# Fitting a minibinder to RimM

RimM is a bacterial ribosome maturation factor, and our target comes from Propionibacteriaceae. The site combines hydrophobic side chains on strands and loops with exposed backbone available for hydrogen bonding. All structures here are modeled, so read every effect on binding as a prediction, not a measurement.

The target sequence: MSIVRHGLATDPSTERPTIEVGRSVFVTPGGMMSSTVEVLVAVVGRAHGVRGDVTLTIRTDEPERRFVPGQQVRTSTGRVLEIAAARNVSGRWQVHFVSVDDRTEAQTLTGVELFANVPADESPEGDEEYYDRQLIGLRVLRADGSLGGVVSEVIHGAAQDLLVVDVEGTPRLVPFVSALVPVINLTGGWLQLADVGGLLEEMTQ

The starting 72-residue binder: SRERRRRLRRFMQDMVEFLLFEAGISPLEFLPLFFYKEEGDFLRALYEFKEERIKDPENRREFERKWNEFMR

Predicted starting complex, target first:
């Protein structure tokens, strides 16, 4: 799961949201339905020690938010695991899963992908940060309010990210910085570009 | 690290505001700077961009001030 920061660069690590087959609604205890999305948060690394701990290769920009005791994750094979303990040791994440209590069992998990369910309306903790999924699909309004296109993709770079805006089938690149994208209205499903030349103009091919 | 990446992102945010509003450079001209995946390549390209595209001495001094502050 990648974070797109308005005016700030995001971690270039790739995150791939998992799309469950057509259904993403879960019933919580108490009978209330909630809307969630499933996101890739880690790949299980090597077993660590003899008590069933494993290392993780991180696939989320917010591991401290995702890897907490009690958090459930689904493996790429469909198994549901619960985190019993998690810690970051010199930049390397280690976890113990409930009922994974010896090295042999831990070794069977090496290489599996881990997915967490998160609220569909969740935003990153940082101000002016957005997940890719929050931006993809937004209508892109010109400074005068007219529809210019729709965000189709986010490209991550070293310093800043780029929005790919589909303008009637033609991709246009917009740097995701506040000077060029001053307004983002997630509830309304749109963002608005600054009144400056050179935005959404046809690229010379 | 995450802190280094934030510092780089903030530097580029400030630089875009400078390029756009003080140096008067169109987004179309600086857009290629956003394609670099590695910090070193980006910084090299940015400095070369300054040498080639920023002509006004006052703007060149302001670029150097921002640059030196980041590189410190």
């Amino acid at each position: 799961m990648s974070i797109v920061r308005h005016g700030l660069a995001t971690d270039p690590s790739t995150e791939r949201p998992t799309i469950e087959v057509g259904r993403s609604v879960f019933v919580t205890p108490g009978g209330m339905m909630s809307s969630t999305v499933e996101v890739l948060v880690a790949v299980v690394g090597r077993a660590h020690g003899v008590r069933g701990d494993v290392t993780l290769t991180i696939r989320t920009d917010e591991p401290e938010r995702r890897f907490v005791p009690g958090q459930q994750v689904r493996t790429s094979t469909g198994r549901v695991l619960e985190i019993a303990a998690a810690r970051n040791v010199s930049g390397r994440w280690q976890v113990h899963f409930v009922s994974v209590d010896d090295r042999t069992e831990a070794q069977t998990l090496t290489g599996v992908e881990l997915f967490a369910n998160v609220p569909a309306d969740e935003s990153p903790e940082g101000d002016e940060e957005y997940y890719d999924r929050q931006l993809i699909g937004l209508r892109v309004l010109r400074a005068d309010g007219s529809l210019g296109g729709v965000v189709s993709e986010v490209i991550h770079g070293a310093a800043q990210d780029l929005l790919v805006v589909d303008v009637e089938g033609t991709p246009r690149l917009v740097p995701f910085v506040s000077a060029l994208v001053p307004v983002i209205n997630l509830t309304g499903g749109w963002l608005q570009l600054a009144d400056v030349g050179g935005l959404l103009e046809e690229m010379t091919q | 690290s995450r802190e280094r990446r934030r510092r780089l992102r903030r530097f580029m945010q400030d630089m875009v505001e400078f390029l756009l509003f003080e140096a008067g450079i169109s987004p179309l001209e600086f857009l290629p700077l956003f394609f670099y995946k590695e910090e070193g390549d980006f910084l090299r390209a940015l400095y070369e961009f300054k040498e080639e595209r920023i002509k006004d001495p006052e703007n060149r001094r302001e670029f150097e001030r921002k640059w030196n502050e980041f590189m410190r």

The binder's first helix runs along target A159, Q160, V177 and S178, while its second covers target L162, L173, P175 and L199. Mutations always refer to the binder, and each mutant is compared with the parent sequence, the best design so far.

## The two contact helices

How does S26->T + L31->F affect the thermodynamic favourability of binding? It is predicted to go down. Binder T26 loses a light loop contact, while F31, in helix 2, keeps target L173 but trades P175 for M203. Binder K37 also loses its hydrogen bond to the target's H156 backbone.

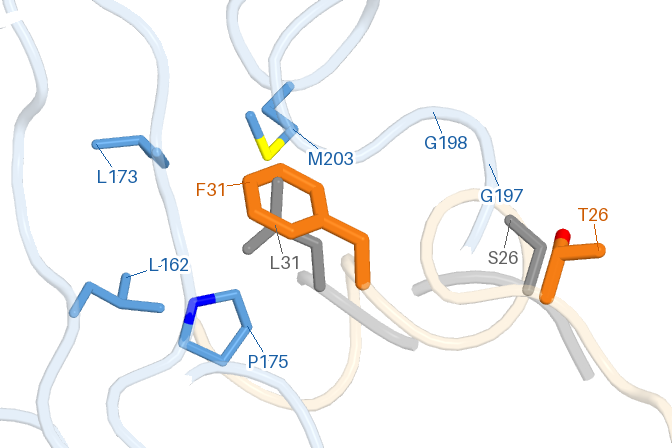
S26->T and L31->F, with old side chains gray, new ones orange, and target residues including L173, P175 and M203 blue. These views use one predicted model apiece and draw its polar contacts as dashes; the discussion ignores those that don't recur across predictions.

How would R9->L + L31->F change the interaction? It would weaken it sharply in the prediction, leaving no reliable bound arrangement. Binder R9 hydrogen-bonds to target Q160 through its backbone, which leucine could also do, so that bond alone doesn't explain the result.

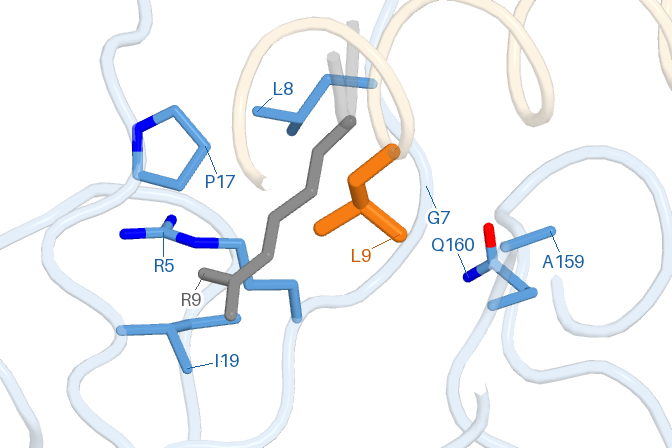
R9->L near target R5, A159 and Q160.

If we ordered L20->Q + F21->Y, should we expect better or worse binding? Far worse is the prediction, with no convincing placement. In the parent sequence, these helix 1 residues rest against target L180 and V196. Polar glutamine may suit that greasy patch poorly.

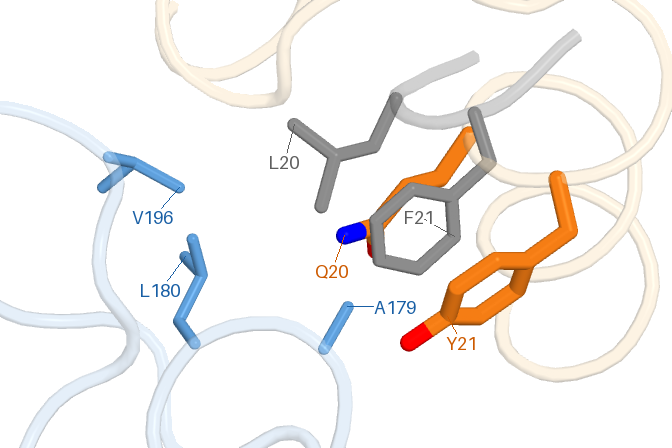
L20->Q and F21->Y beside target A179, L180 and V196.

Should we worry about R2->K + P27->Y + E39->Y? Yes, binding is predicted to worsen. Binder Y27 gains packing and a hydrogen bond to the target's L173 backbone, but binder positions 2 and 36 lose their bonds to the backbone of target D61 and A158. The larger ring may fit at the expense of contacts elsewhere.

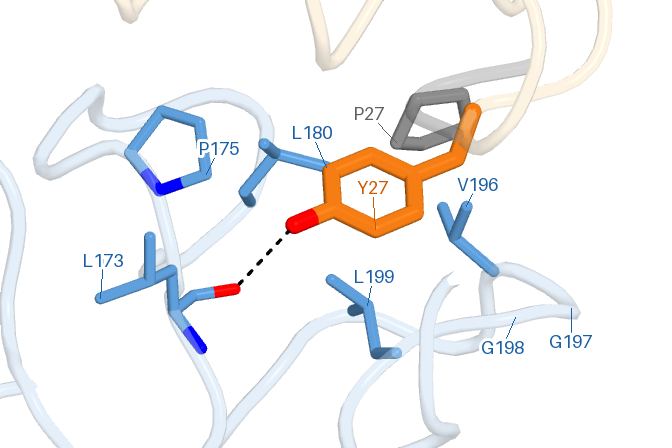
P27->Y among target L173, P175, L180 and L199.

## The aromatic face and its surroundings

What does F30->W + E39->H do to the favourability of binding? It falls steeply in the model. Binder F30 and E39 only graze target L180 and A158, respectively, and the mutant cannot be placed reliably, so the contacts leave this loss unexplained.

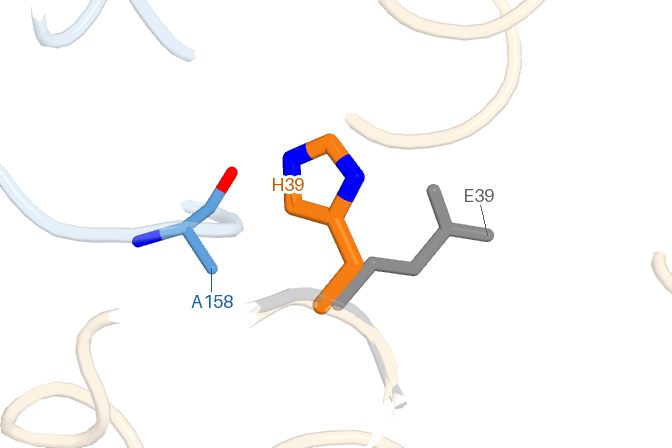
E39->H near target A158, overlaid on the parent's pose.

How would the interaction respond to R5->E + F34->L + F42->H? It is predicted to weaken greatly, with no trustworthy complex. Binder F34 normally nestles against target Q160, L162 and P175, and binder F42 covers target A159. Shrinking one side chain and making the other more polar plausibly erodes that packing.

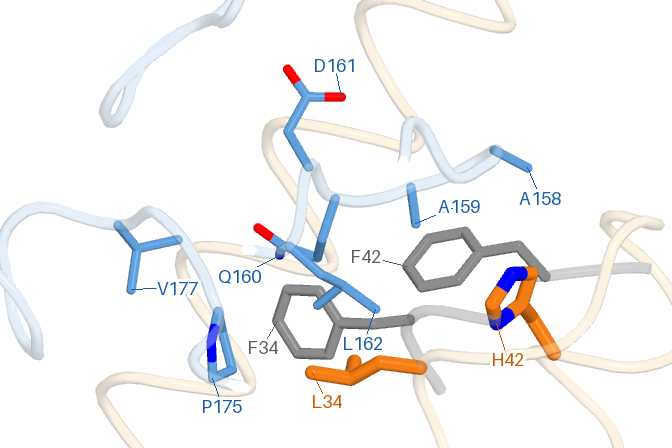
F34->L and F42->H with target A159, Q160, L162 and P175.

Would R10->Y + L31->F be a better order than the parent sequence? No, its computed binding is far worse. Binder position 10 has no stable contact either way; F31 keeps its partners and adds target M203, but the binder shifts. Every mutant carrying L31->F fares worse, suggesting leucine fits better, although the mutation is never tested alone.

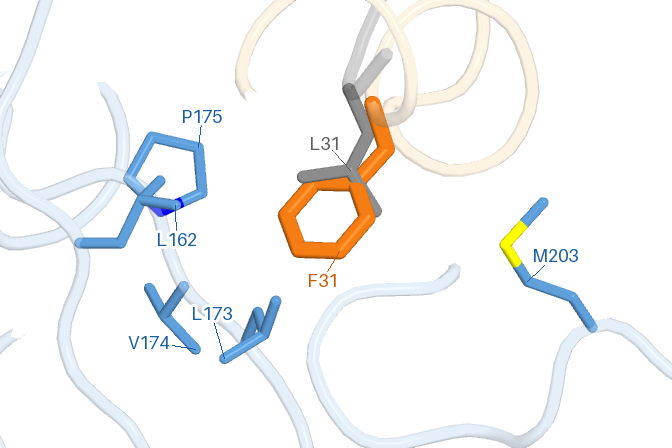
L31->F against target L173, P175 and M203.

Is R9->K + Q13->Y + L28->A cause for concern? Yes, predicted binding drops heavily, and the binder's placement becomes uncertain. Binder Q13 had hydrogen-bonded to target S178, and binder L28 had leaned on target G198. A bulky ring at the first spot and a stub at the second could disturb both.

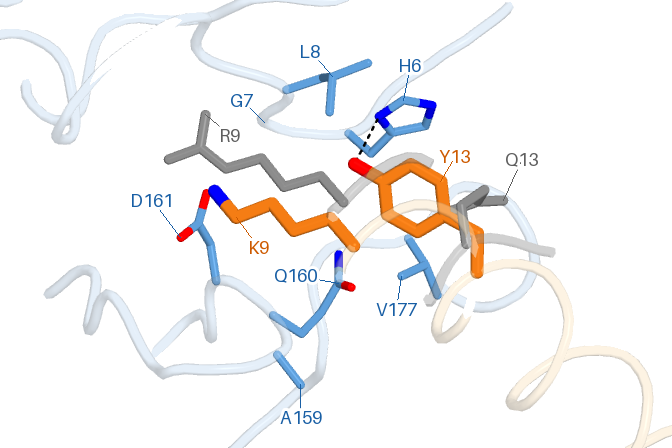
R9->K and Q13->Y near target G7, Q160 and V177.

## The charged edge and the hydrophobic patch

Does R6->E + E38->L make binding more or less favourable? Less, the model says. Binder position 6 swaps a glancing contact with target E129 for a salt bridge to target R5, while binder position 38 still skims target A158. The contacts don't explain the decline, a reminder that a new salt bridge guarantees nothing.

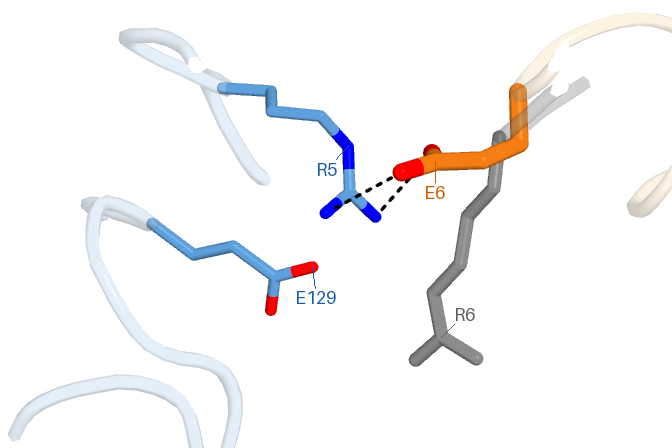
R6->E with target R5 and E129.

What would R5->L + P27->E + E39->K do to the interaction? It is expected to weaken it severely, and no dependable pose emerges. Binder P27 sits against target L180 and L199, where burying a charged glutamate would probably be costly, though the other mutations may contribute.

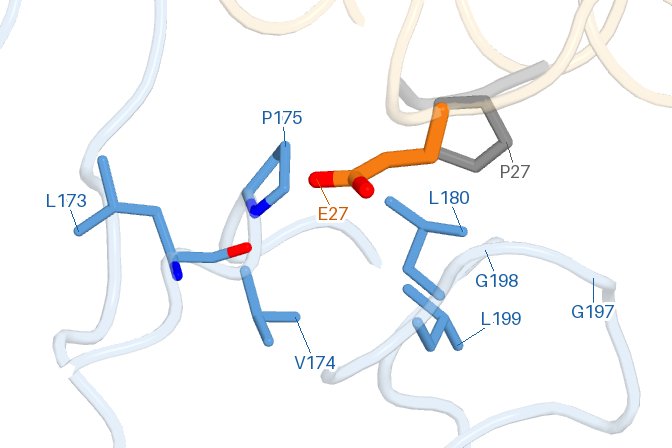
P27->E near target P175, L180 and L199.

## Around the target's S178 and V196 loops

Suppose we order Q13->D + F21->Y: does it bind better or worse? Better, by prediction, and it becomes the parent sequence. Binder D13 gives up packing against target V177 but hydrogen-bonds to both S178 and that residue's backbone. Binder Y21 keeps the contact with target V196. A carboxylate is a good partner for backbone NH and serine hydroxyl groups, which may explain the gain, though neither mutation is isolated.

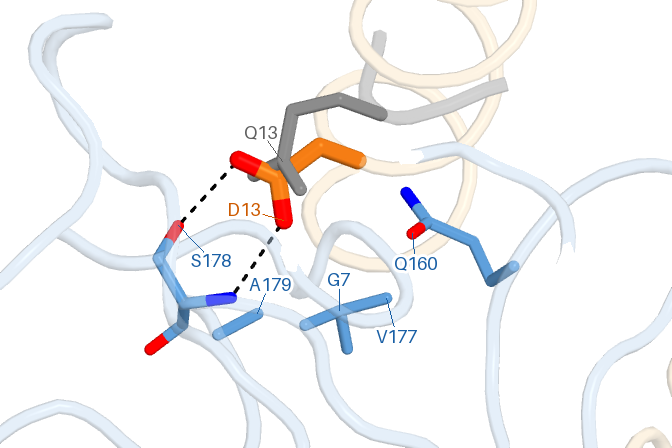
Q13->D beside target V177, S178 and A179.

Should we fear for binding with L20->I + L28->Y? Yes, it is predicted to decline. Binder I20 keeps target L180 and trades A179 for V196, while binder Y28 additionally reaches target E201 and M203. Meanwhile, binder F30 loses its packing against target L180, so the new reach may come with a poorer fit nearby.

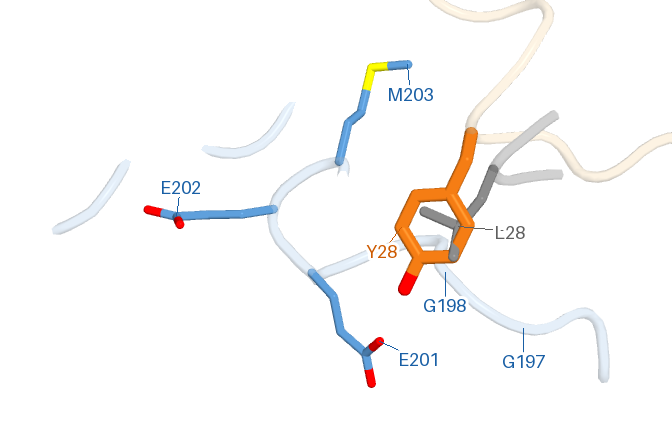
L28->Y with target G198, E201 and M203.

How favourable is binding after L20->R + F35->G? Much less so in the model, which finds no credible pose. Arginine brings charge to the spot beside target A179 and L180, and glycine removes the ring covering target L162 and L173. Either could undermine the hydrophobic interface.

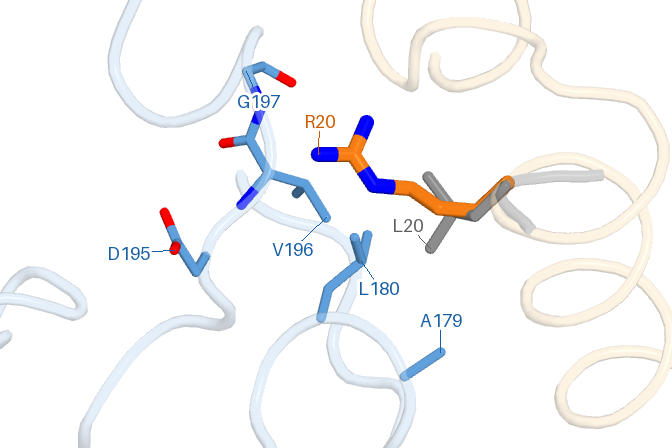
L20->R near target A179, L180 and V196, overlaid on the parent's pose.

## The periphery

How would R5->E + E22->D + A45->G alter the interaction? It is predicted to strengthen it, and all three mutations carry forward. None of these binder positions had a steady contact. Now E5 just brushes target D11, and binder V16 loses packing against target L180. These changes offer no clear reason for the improvement.

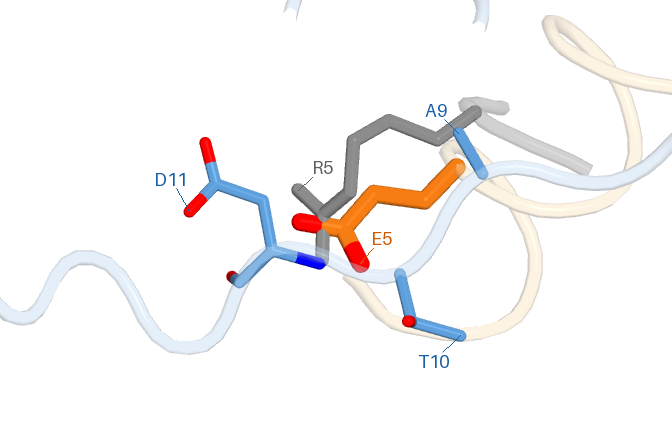
R5->E near target A9, T10 and D11.

Is S26->Y + E38->R worth ordering over the parent sequence? No, modeled binding drops. Both loop positions remain marginal, with binder Y26 grazing target G197 and binder R38 grazing target A158. Binder L28, however, comes away from target G198, perhaps to accommodate the nearby tyrosine.

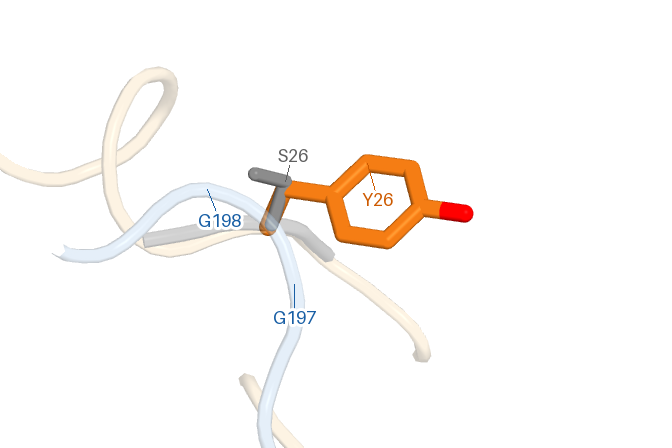
S26->Y beside target G197 and G198.

## Helix 1 opposite the target's V177 and S178

Need we worry about E5->S + D13->E + Y21->W? No, predicted binding is about the same, and the parent sequence stays. Binder E13 preserves the hydrogen bonds to target S178, binder W21 lies against target V196, and binder S5 still skims target D11. This fits the idea that either carboxylate can serve at position 13.

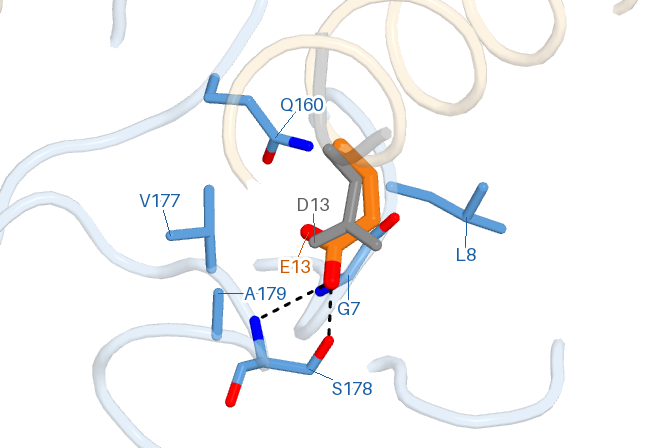
D13->E with target G7, V177 and S178.

Which way does V16->A + W67->F move the favourability of binding? Up, according to the model, and both mutations are kept. Binder A16 still meets target V177, while position 67, in helix 4, has no lasting target contact before or after. Alanine might allow a closer fit or steady the helix, but the two effects cannot be separated.

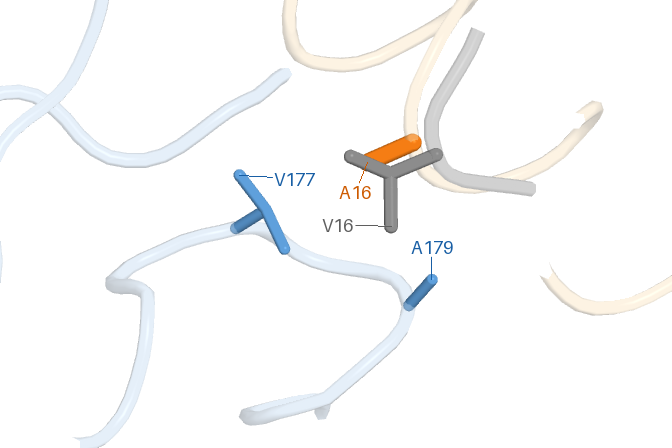
V16->A next to target V177 and A179.

## The whole interface

That last mutant is the best overall, with far better predicted binding than the start. It carries R5->E + Q13->D + V16->A + F21->Y + E22->D + A45->G + W67->F.

Its sequence: SRERERRLRRFMDDMAEFLLYDAGISPLEFLPLFFYKEEGDFLRGLYEFKEERIKDPENRREFERKFNEFMR

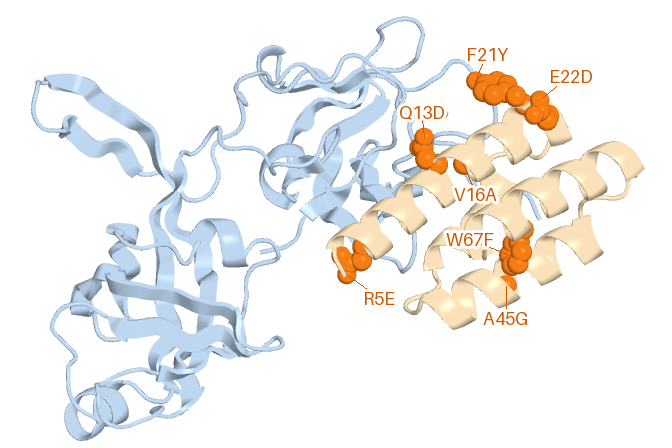
The final complex, with the target pale blue, the binder pale orange, and side chains that differ from the start as orange spheres.

What does RimM want from a binder? The predictions favor a closely fitted hydrophobic face on helix 2: compact P27 against target L180 and L199, leucines at binder positions 28 and 31, and the binder's F34 and F35 rings over target L162 and its neighbours. Binder L8, M12 and F42 gather around target A159, while binder Y36 and K37 hydrogen-bond to the backbone of target A158 and H156.

On helix 1, they favor a carboxylate at position 13 for target S178, a small side chain at 16 against target V177, and leucine at 20, with room for different aromatics at 21. In the final model, binder R2 and R6 also form salt bridges with target E129.

Because the mutations come in groups, the cautions are inferences: avoid polar or charged side chains at binder position 20, charge at 27, large rings at 26, 27, 28 and 31, and smaller side chains at 34 and 35. The predictions favor preserving this packing over reaching for extra contacts.